Scientist: The target is a DUF1788 domain-containing protein from Deinococcus: MSLESRLSALPDVLSHPKLLTGRGYGNEVNFHIFDYPPEREPDVAVALPKVVASVEAQGVRVVVLDLYQILLGMLEKRGYLEKTLELEAKRGAEALRSALRPLLAPDKVAEAVVAAAQEGGAGLLLLTGVGAAYPLLRSHSLLNNLQERLDNTPLVMFFPGQYNGQELRLFGLLKDDNYYRAFRLLPETGAAL

The starting design is a 63-residue minibinder: MKNLRGYNKEQRRALVIAALRALEQDEDHIDGLTDDGVDAGHEMFALAYENGEPKIVAAIEAQ

Folding the sequences together gives this model.
């Protein structure tokens, strides 16, 4: 399937009772990964509000969380945001990441995600900003911490890279770690890139 | 409280390495530290020290 066809199919899939209730998954978590070519990020970003509107029209409360904005909010709450912005301007993003990553523990990020989803009353949780949050937050670490904390709320991670059901490859190049407990959502079966 | 502003380059690197180890960062993170990474780390961890973050305070006080 092309990305356009996959995006067009999302409203029906995300509104489906099997996904929304998690019934038929047994003891698996209700986690899904929608992977896409990183260069297509603008197309996904343009489509996402329309997908959300269509799903909400079916009576589903959708919460969309940008992971990079979650990280900035955590830094702001702890009083680190002004220094973070100063150092980014002064020394660049690469130098800053080595200082920030250990201050943004994945379990604390997962707690912030769960709190935001609960505050929004999420019937469906969409996670974006995975590319922008790298390397401050690795997707497998977040998913591992979320599976321990999130209730039966269906989750979709929009992932700029490849997920084969076992391995996450950010941008198609950066070998992350394995994560086995997510479903591939509308995969590009047989697609060569 | 220690006066971190007077630290020279070697002292700043030692402080940043100590803080990263206290925060359980692996050797790849430490081996990848550039001079700019040390300077950024020193400024961030000095702020965290002033804010009383327990692991960072313990690491810096042990120096």
């Amino acid at each position: 399937m092309s990305l356009e066809s996959r995006l067009s199919a999302l409203p029906d899939v995300l509104s489906h009772p099997k996904l929304l209730t998690g019934r038929g998954y047994g003891n698996e978590v209700n986690f899904h990964i929608f992977d896409y070519p990183p260069e297509r990020e603008p197309d996904v970003a343009v489509a996402l509000p329309k997908v959300v509107a269509s799903v909400e029209a079916q009576g589903v409360r959708v919460v969309v969380l940008d992971l990079y904005q979650i990280l900035l909010g955590m830094l702001e709450k702890r009083g680190y945001l002004e220094k973070t912005l100063e150092l980014e301007a002064k020394r660049g993003a690469e130098a800053l990441r080595s200082a920030l990553r250990p201050l943004l523990a994945p379990d604390k990020v997962a707690e912030a995600v769960v709190a935001a989803a609960q505050e929004g009353g999420a019937g469906l949780l969409l996670l974006t900003g995975v590319g922008a949050a790298y390397p401050l937050l690795r997707s497998h670490s977040l998913l591992n911490n979320l599976q321990e904390r999130l209730d039966n709320t269906p989750l979709v991670m929009f992932f700029p890279g490849q997920y084969n059901g076992q391995e996450l490859r950010l941008f198609g190049l950066l070998k992350d770690d394995n994560y086995y407990r997510a479903f591939r959502l509308l995969p590009e079966t047989g697609a060569a890139l | 409280m220690k006066n971190l502003r007077g630290y020279n380059k070697e002292q700043r690197r030692a402080l940043v390495i100590a803080a990263l180890r206290a925060l359980e960062q692996d050797e790849d993170h430490i081996d990848g530290l550039t001079d700019d990474g040390v300077d950024a780390g020193h400024e961030m961890f000095a702020l965290a020290y002033e804010n009383g973050e327990p692991k960072i305070v313990a690491a810096i006080e042990a120096q």

Where do they meet?

Colleague: On a helical surface of the target, where Tyr80, Leu87, Ala95, Ala99, Pro102 and Leu103 form a largely nonpolar patch bordered by positive residues such as Arg78, Lys83, Lys90 and Arg91. The binder's third helix supplies most of the contact, with its Met44 in the middle of the patch. The structures and binding effects here are model predictions, so experiments might show something different.

Scientist: What happens in the first trial, E53Y?

Colleague: The binder's Glu53 sits in a loop, forming a salt bridge with target Arg78 while resting against and hydrogen-bonding to target Tyr80. The variant is a poorer predicted binder. It has no reliable placement on the target, possibly because tyrosine lacks the charge that pairs with arginine.

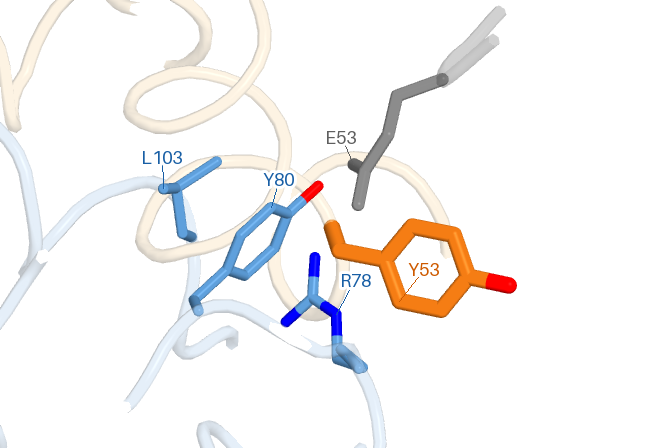
E53Y is overlaid on the earlier pose, with the old side chain gray, the new one orange, and target Arg78, Tyr80 and Leu103 blue. Only one of the repeated predictions is pictured each time, with dashes for its possible hydrogen bonds; some don't hold up in repeat predictions, and the text doesn't count them.

Scientist: How about G37Y?

Colleague: Gly37, in the binder's third helix, just grazes target Ala95 and Ser98. Tyrosine there makes a poorer predicted binder. Its contacts are uncertain, but a ring may be hard to accommodate where the helices pass so close.

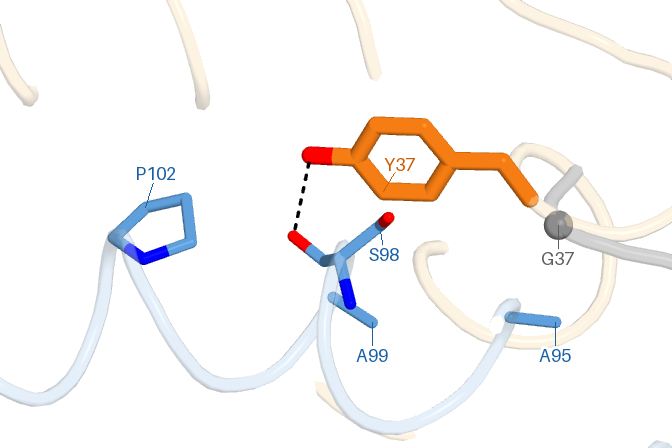
G37Y is shown with target Ala95, Ser98, Ala99 and Pro102.

Scientist: And L47I?

Colleague: Further along that helix, Leu47 lies against target Tyr80 and Lys83. The result is a poorer predicted binder, with no dependable pose. Isoleucine is just as nonpolar, so shape may matter: it branches nearer the backbone and suits helices less well.

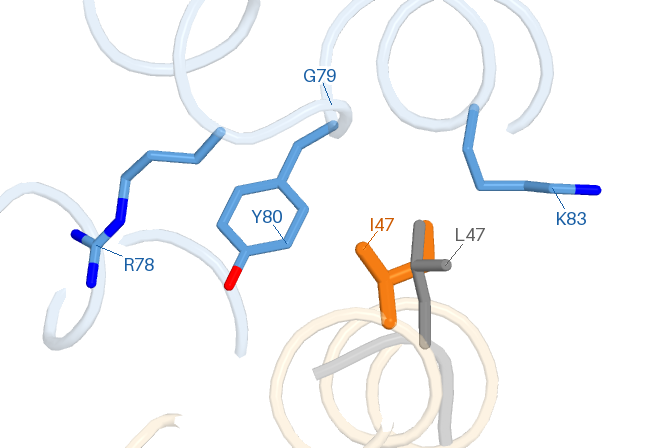
L47I appears beside target Arg78, Gly79, Tyr80 and Lys83.

Scientist: What does E53L do?

Colleague: It replaces the loop glutamate that engages target Arg78 and Tyr80. This is a poorer predicted binder, and its docking is unclear. Leucine could touch a ring, but it offers neither the salt bridge nor the hydrogen bond, which is the likely cost.

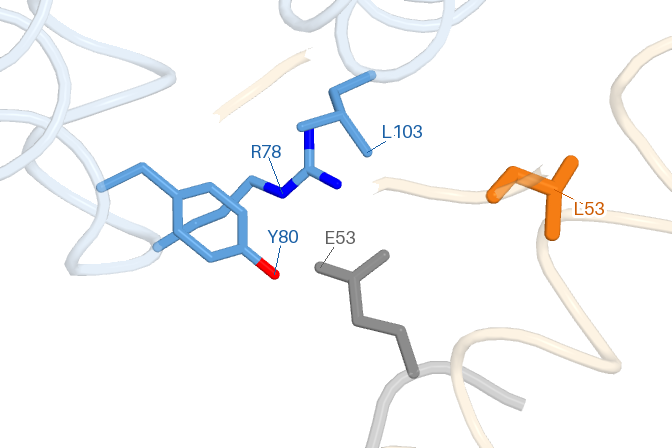
E53L is laid onto the earlier pose near target Arg78, Tyr80 and Leu103.

Scientist: And E53I?

Colleague: The same contacts with target Arg78 and Tyr80 are at stake. Isoleucine also gives a poorer predicted binder without a settled pose. Changing the nonpolar shape apparently does not make up for the missing carboxylate.

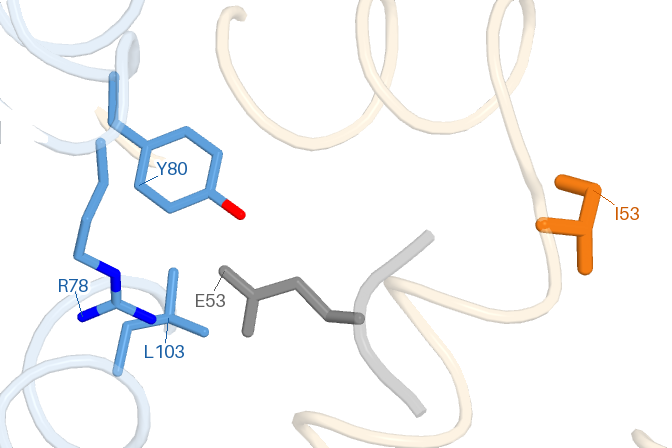
E53I is superimposed on the earlier pose with target Arg78, Tyr80 and Leu103.

Scientist: What about L47S?

Colleague: This puts a small polar residue where the binder's leucine meets target Tyr80 and Lys83. It yields a poorer predicted binder that cannot be placed with confidence. Serine probably covers too little of that surface. Together with isoleucine, it suggests that both leucine's bulk and its shape count.

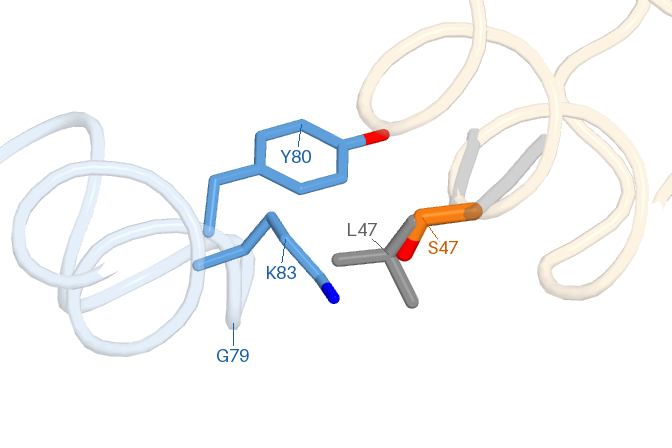
L47S is overlaid on the earlier pose beside target Gly79, Tyr80 and Lys83.

Scientist: How does D39E fare?

Colleague: Asp39, on the binder's third helix, touches target Arg91 and forms a salt bridge with it. The variant is a better predicted binder and becomes the working design. Glu39 still lies against Arg91, but without the salt bridge, so the contacts do not explain the gain. Glutamate's greater preference for helices may contribute.

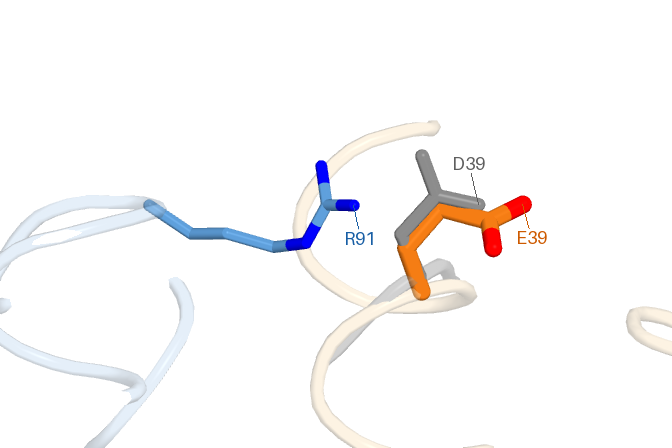
D39E is shown next to target Arg91.

Scientist: And E39W?

Colleague: That exchanges the new glutamate, which rests on target Arg91, for tryptophan. Compared with the working design, it is a far poorer predicted binder. No trustworthy pose emerges. A flexible acid probably suits this positive edge better than a large neutral ring.

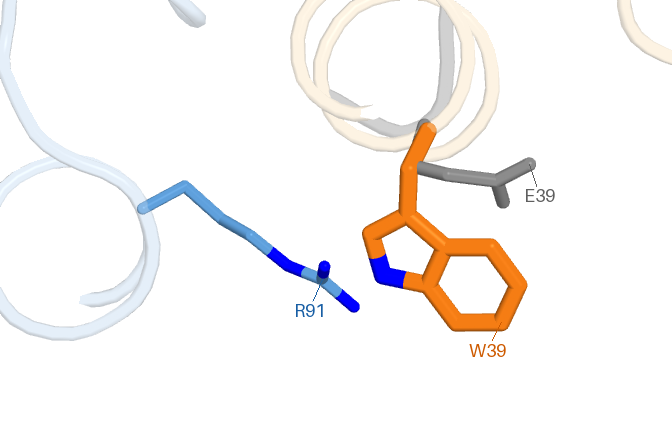
E39W is drawn with target Arg91.

Scientist: What comes of E43F?

Colleague: Glu43, in the binder's third helix, forms salt bridges with target Lys83, Lys90 and Arg91 and touches Leu87, though it is also near the target's negative Glu86. Phenylalanine makes a far poorer predicted binder, of uncertain placement. Losing those charge pairs likely outweighs any relief from repulsion.

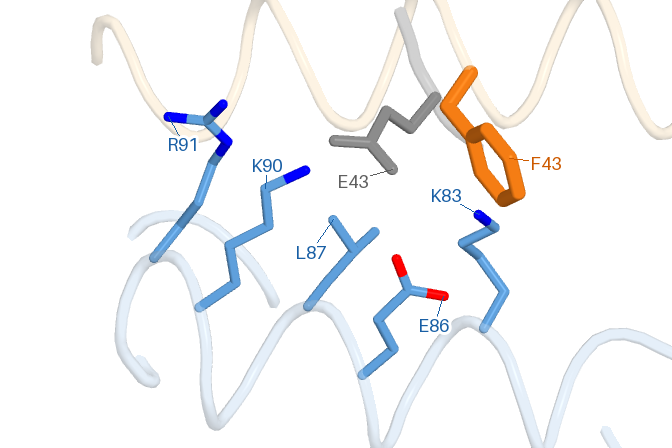
E43F is laid onto the earlier pose among target Lys83, Glu86, Leu87, Lys90 and Arg91.

Scientist: What about E53H?

Colleague: Histidine takes the place of the loop glutamate facing target Arg78 and Tyr80. The outcome is a far poorer predicted binder, with an unresolved pose. Histidine can hydrogen-bond but is not negative, so all the replacements here point toward a need for the charge.

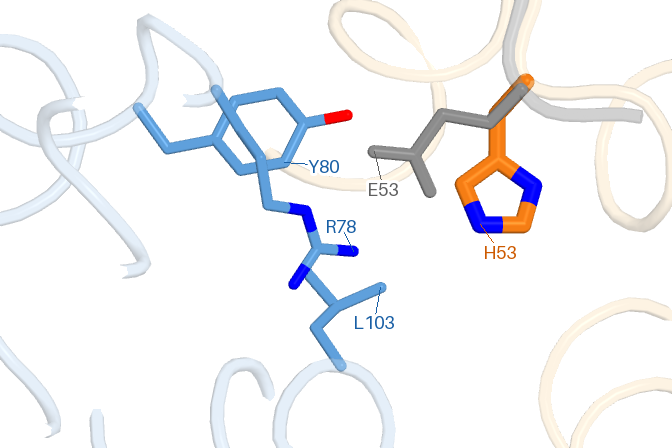
E53H is superimposed on the earlier pose by target Arg78, Tyr80 and Leu103.

Scientist: And A40W?

Colleague: Ala40, on the binder's third helix, lightly brushes target Leu87, Arg91, Ala95, Leu96 and Ala99. This mutation produces a far poorer predicted binder. The new contacts are not reliable, but such an enclosed position probably has no room for tryptophan.

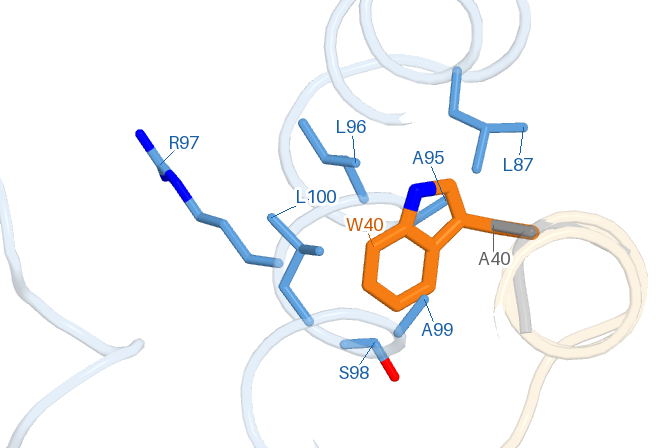
A40W is overlaid on the earlier pose with target Leu87 and Ala95 through Leu100.

Scientist: What does K55D do?

Colleague: Lys55, in the binder's fourth helix, has no consistent contact with the target. Reversing its charge gives a better predicted binder, so K55D joins D39E in the working design. Asp55 only just reaches target Lys108, while the binder's Glu43 loses its salt bridge to target Lys90. The gain may come from turning repulsion near Lys108 into attraction, which needs no tight contact.

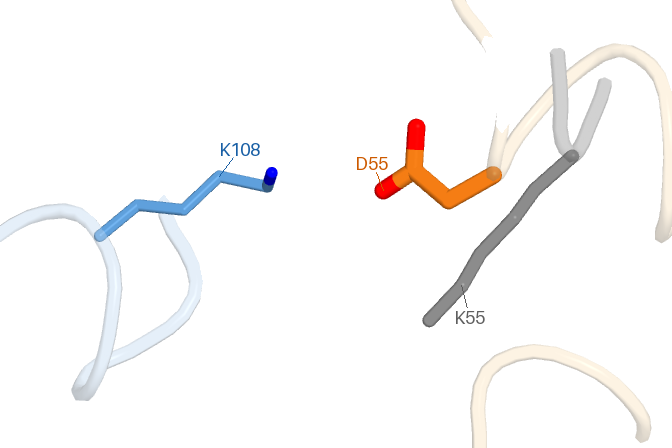
K55D appears with target Lys108.

Scientist: How about G37W?

Colleague: In the working design, Gly37 makes only faint contact with target Ala95. The variant is a poorer predicted binder. Tryptophan does settle against target Ala95 and Ser98, so the contacts alone do not account for the result. As with tyrosine, its bulk may disturb how the rest of the helix sits.

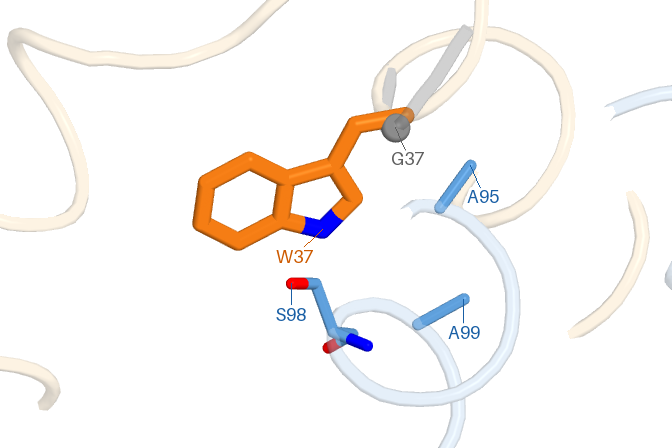
G37W is shown beside target Ala95, Ser98 and Ala99.

Scientist: And N51Y?

Colleague: Asn51, at the end of the binder's third helix, hydrogen-bonds to the backbone of target Arg78. With tyrosine, the design is a far poorer predicted binder and lacks a clear pose. The longer, rigid side chain probably cannot reproduce the short amide's bond.

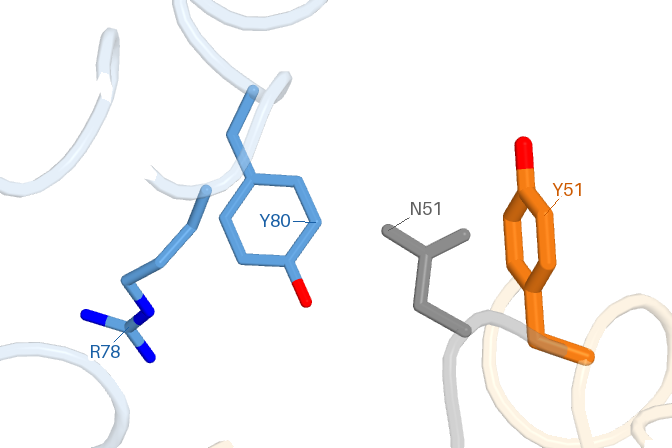
N51Y is laid onto the earlier pose near target Arg78 and Tyr80.

Scientist: What happens with G41T?

Colleague: Gly41, in the binder's third helix, scarcely reaches target Ala99. Threonine makes a better predicted binder, and the mutation is kept. Thr41 sits against Ala99, the binder's Ala40 now presses on target Leu87, and its Glu43 regains the salt bridge with target Lys90. A modest side chain may fill a gap, and replacing glycine may also steady the helix.

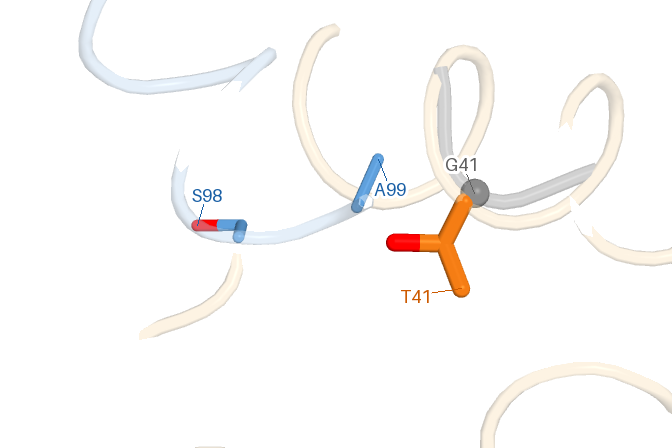
G41T is drawn with target Ser98 and Ala99.

Scientist: Which design is best overall?

Colleague: The one carrying D39E, G41T and K55D, a far better predicted binder than the start: MKNLRGYNKEQRRALVIAALRALEQDEDHIDGLTDDGVEATHEMFALAYENGEPDIVAAIEAQ

Its interface is modelled with confidence and includes a salt bridge from the binder's Asp55 to target Lys108.

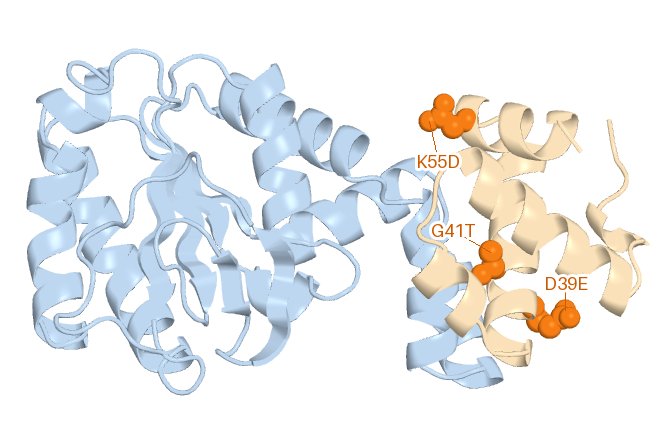
The whole final complex has the target in pale blue, the binder in pale orange, and side chains that differ from the start as orange spheres.

Scientist: So what does this target want from a binder?

Colleague: The predictions favor a closely fitted nonpolar centre surrounded by acids. In the centre, the binder's Met44, never varied here, contacts target Tyr80, Lys83, Leu87, Ala99 and Leu103. Around it, the favored binder residues are leucine at 47, a small alanine at 40 and threonine rather than glycine at 41.

At the rim, they favor the binder's Glu43 facing target Lys83, Lys90 and Arg91, its Glu53 facing target Arg78 and Tyr80, its Glu39 beside target Arg91, and its Asp55 near target Lys108. The binder's Asn51 adds a hydrogen bond to the target backbone.

They argue against trading those acids for neutral side chains, reshaping or shrinking the binder's Leu47, and putting large rings at binder positions 37, 39, 40 or 51. Added bulk is predicted to help only where it appears to fit the space available.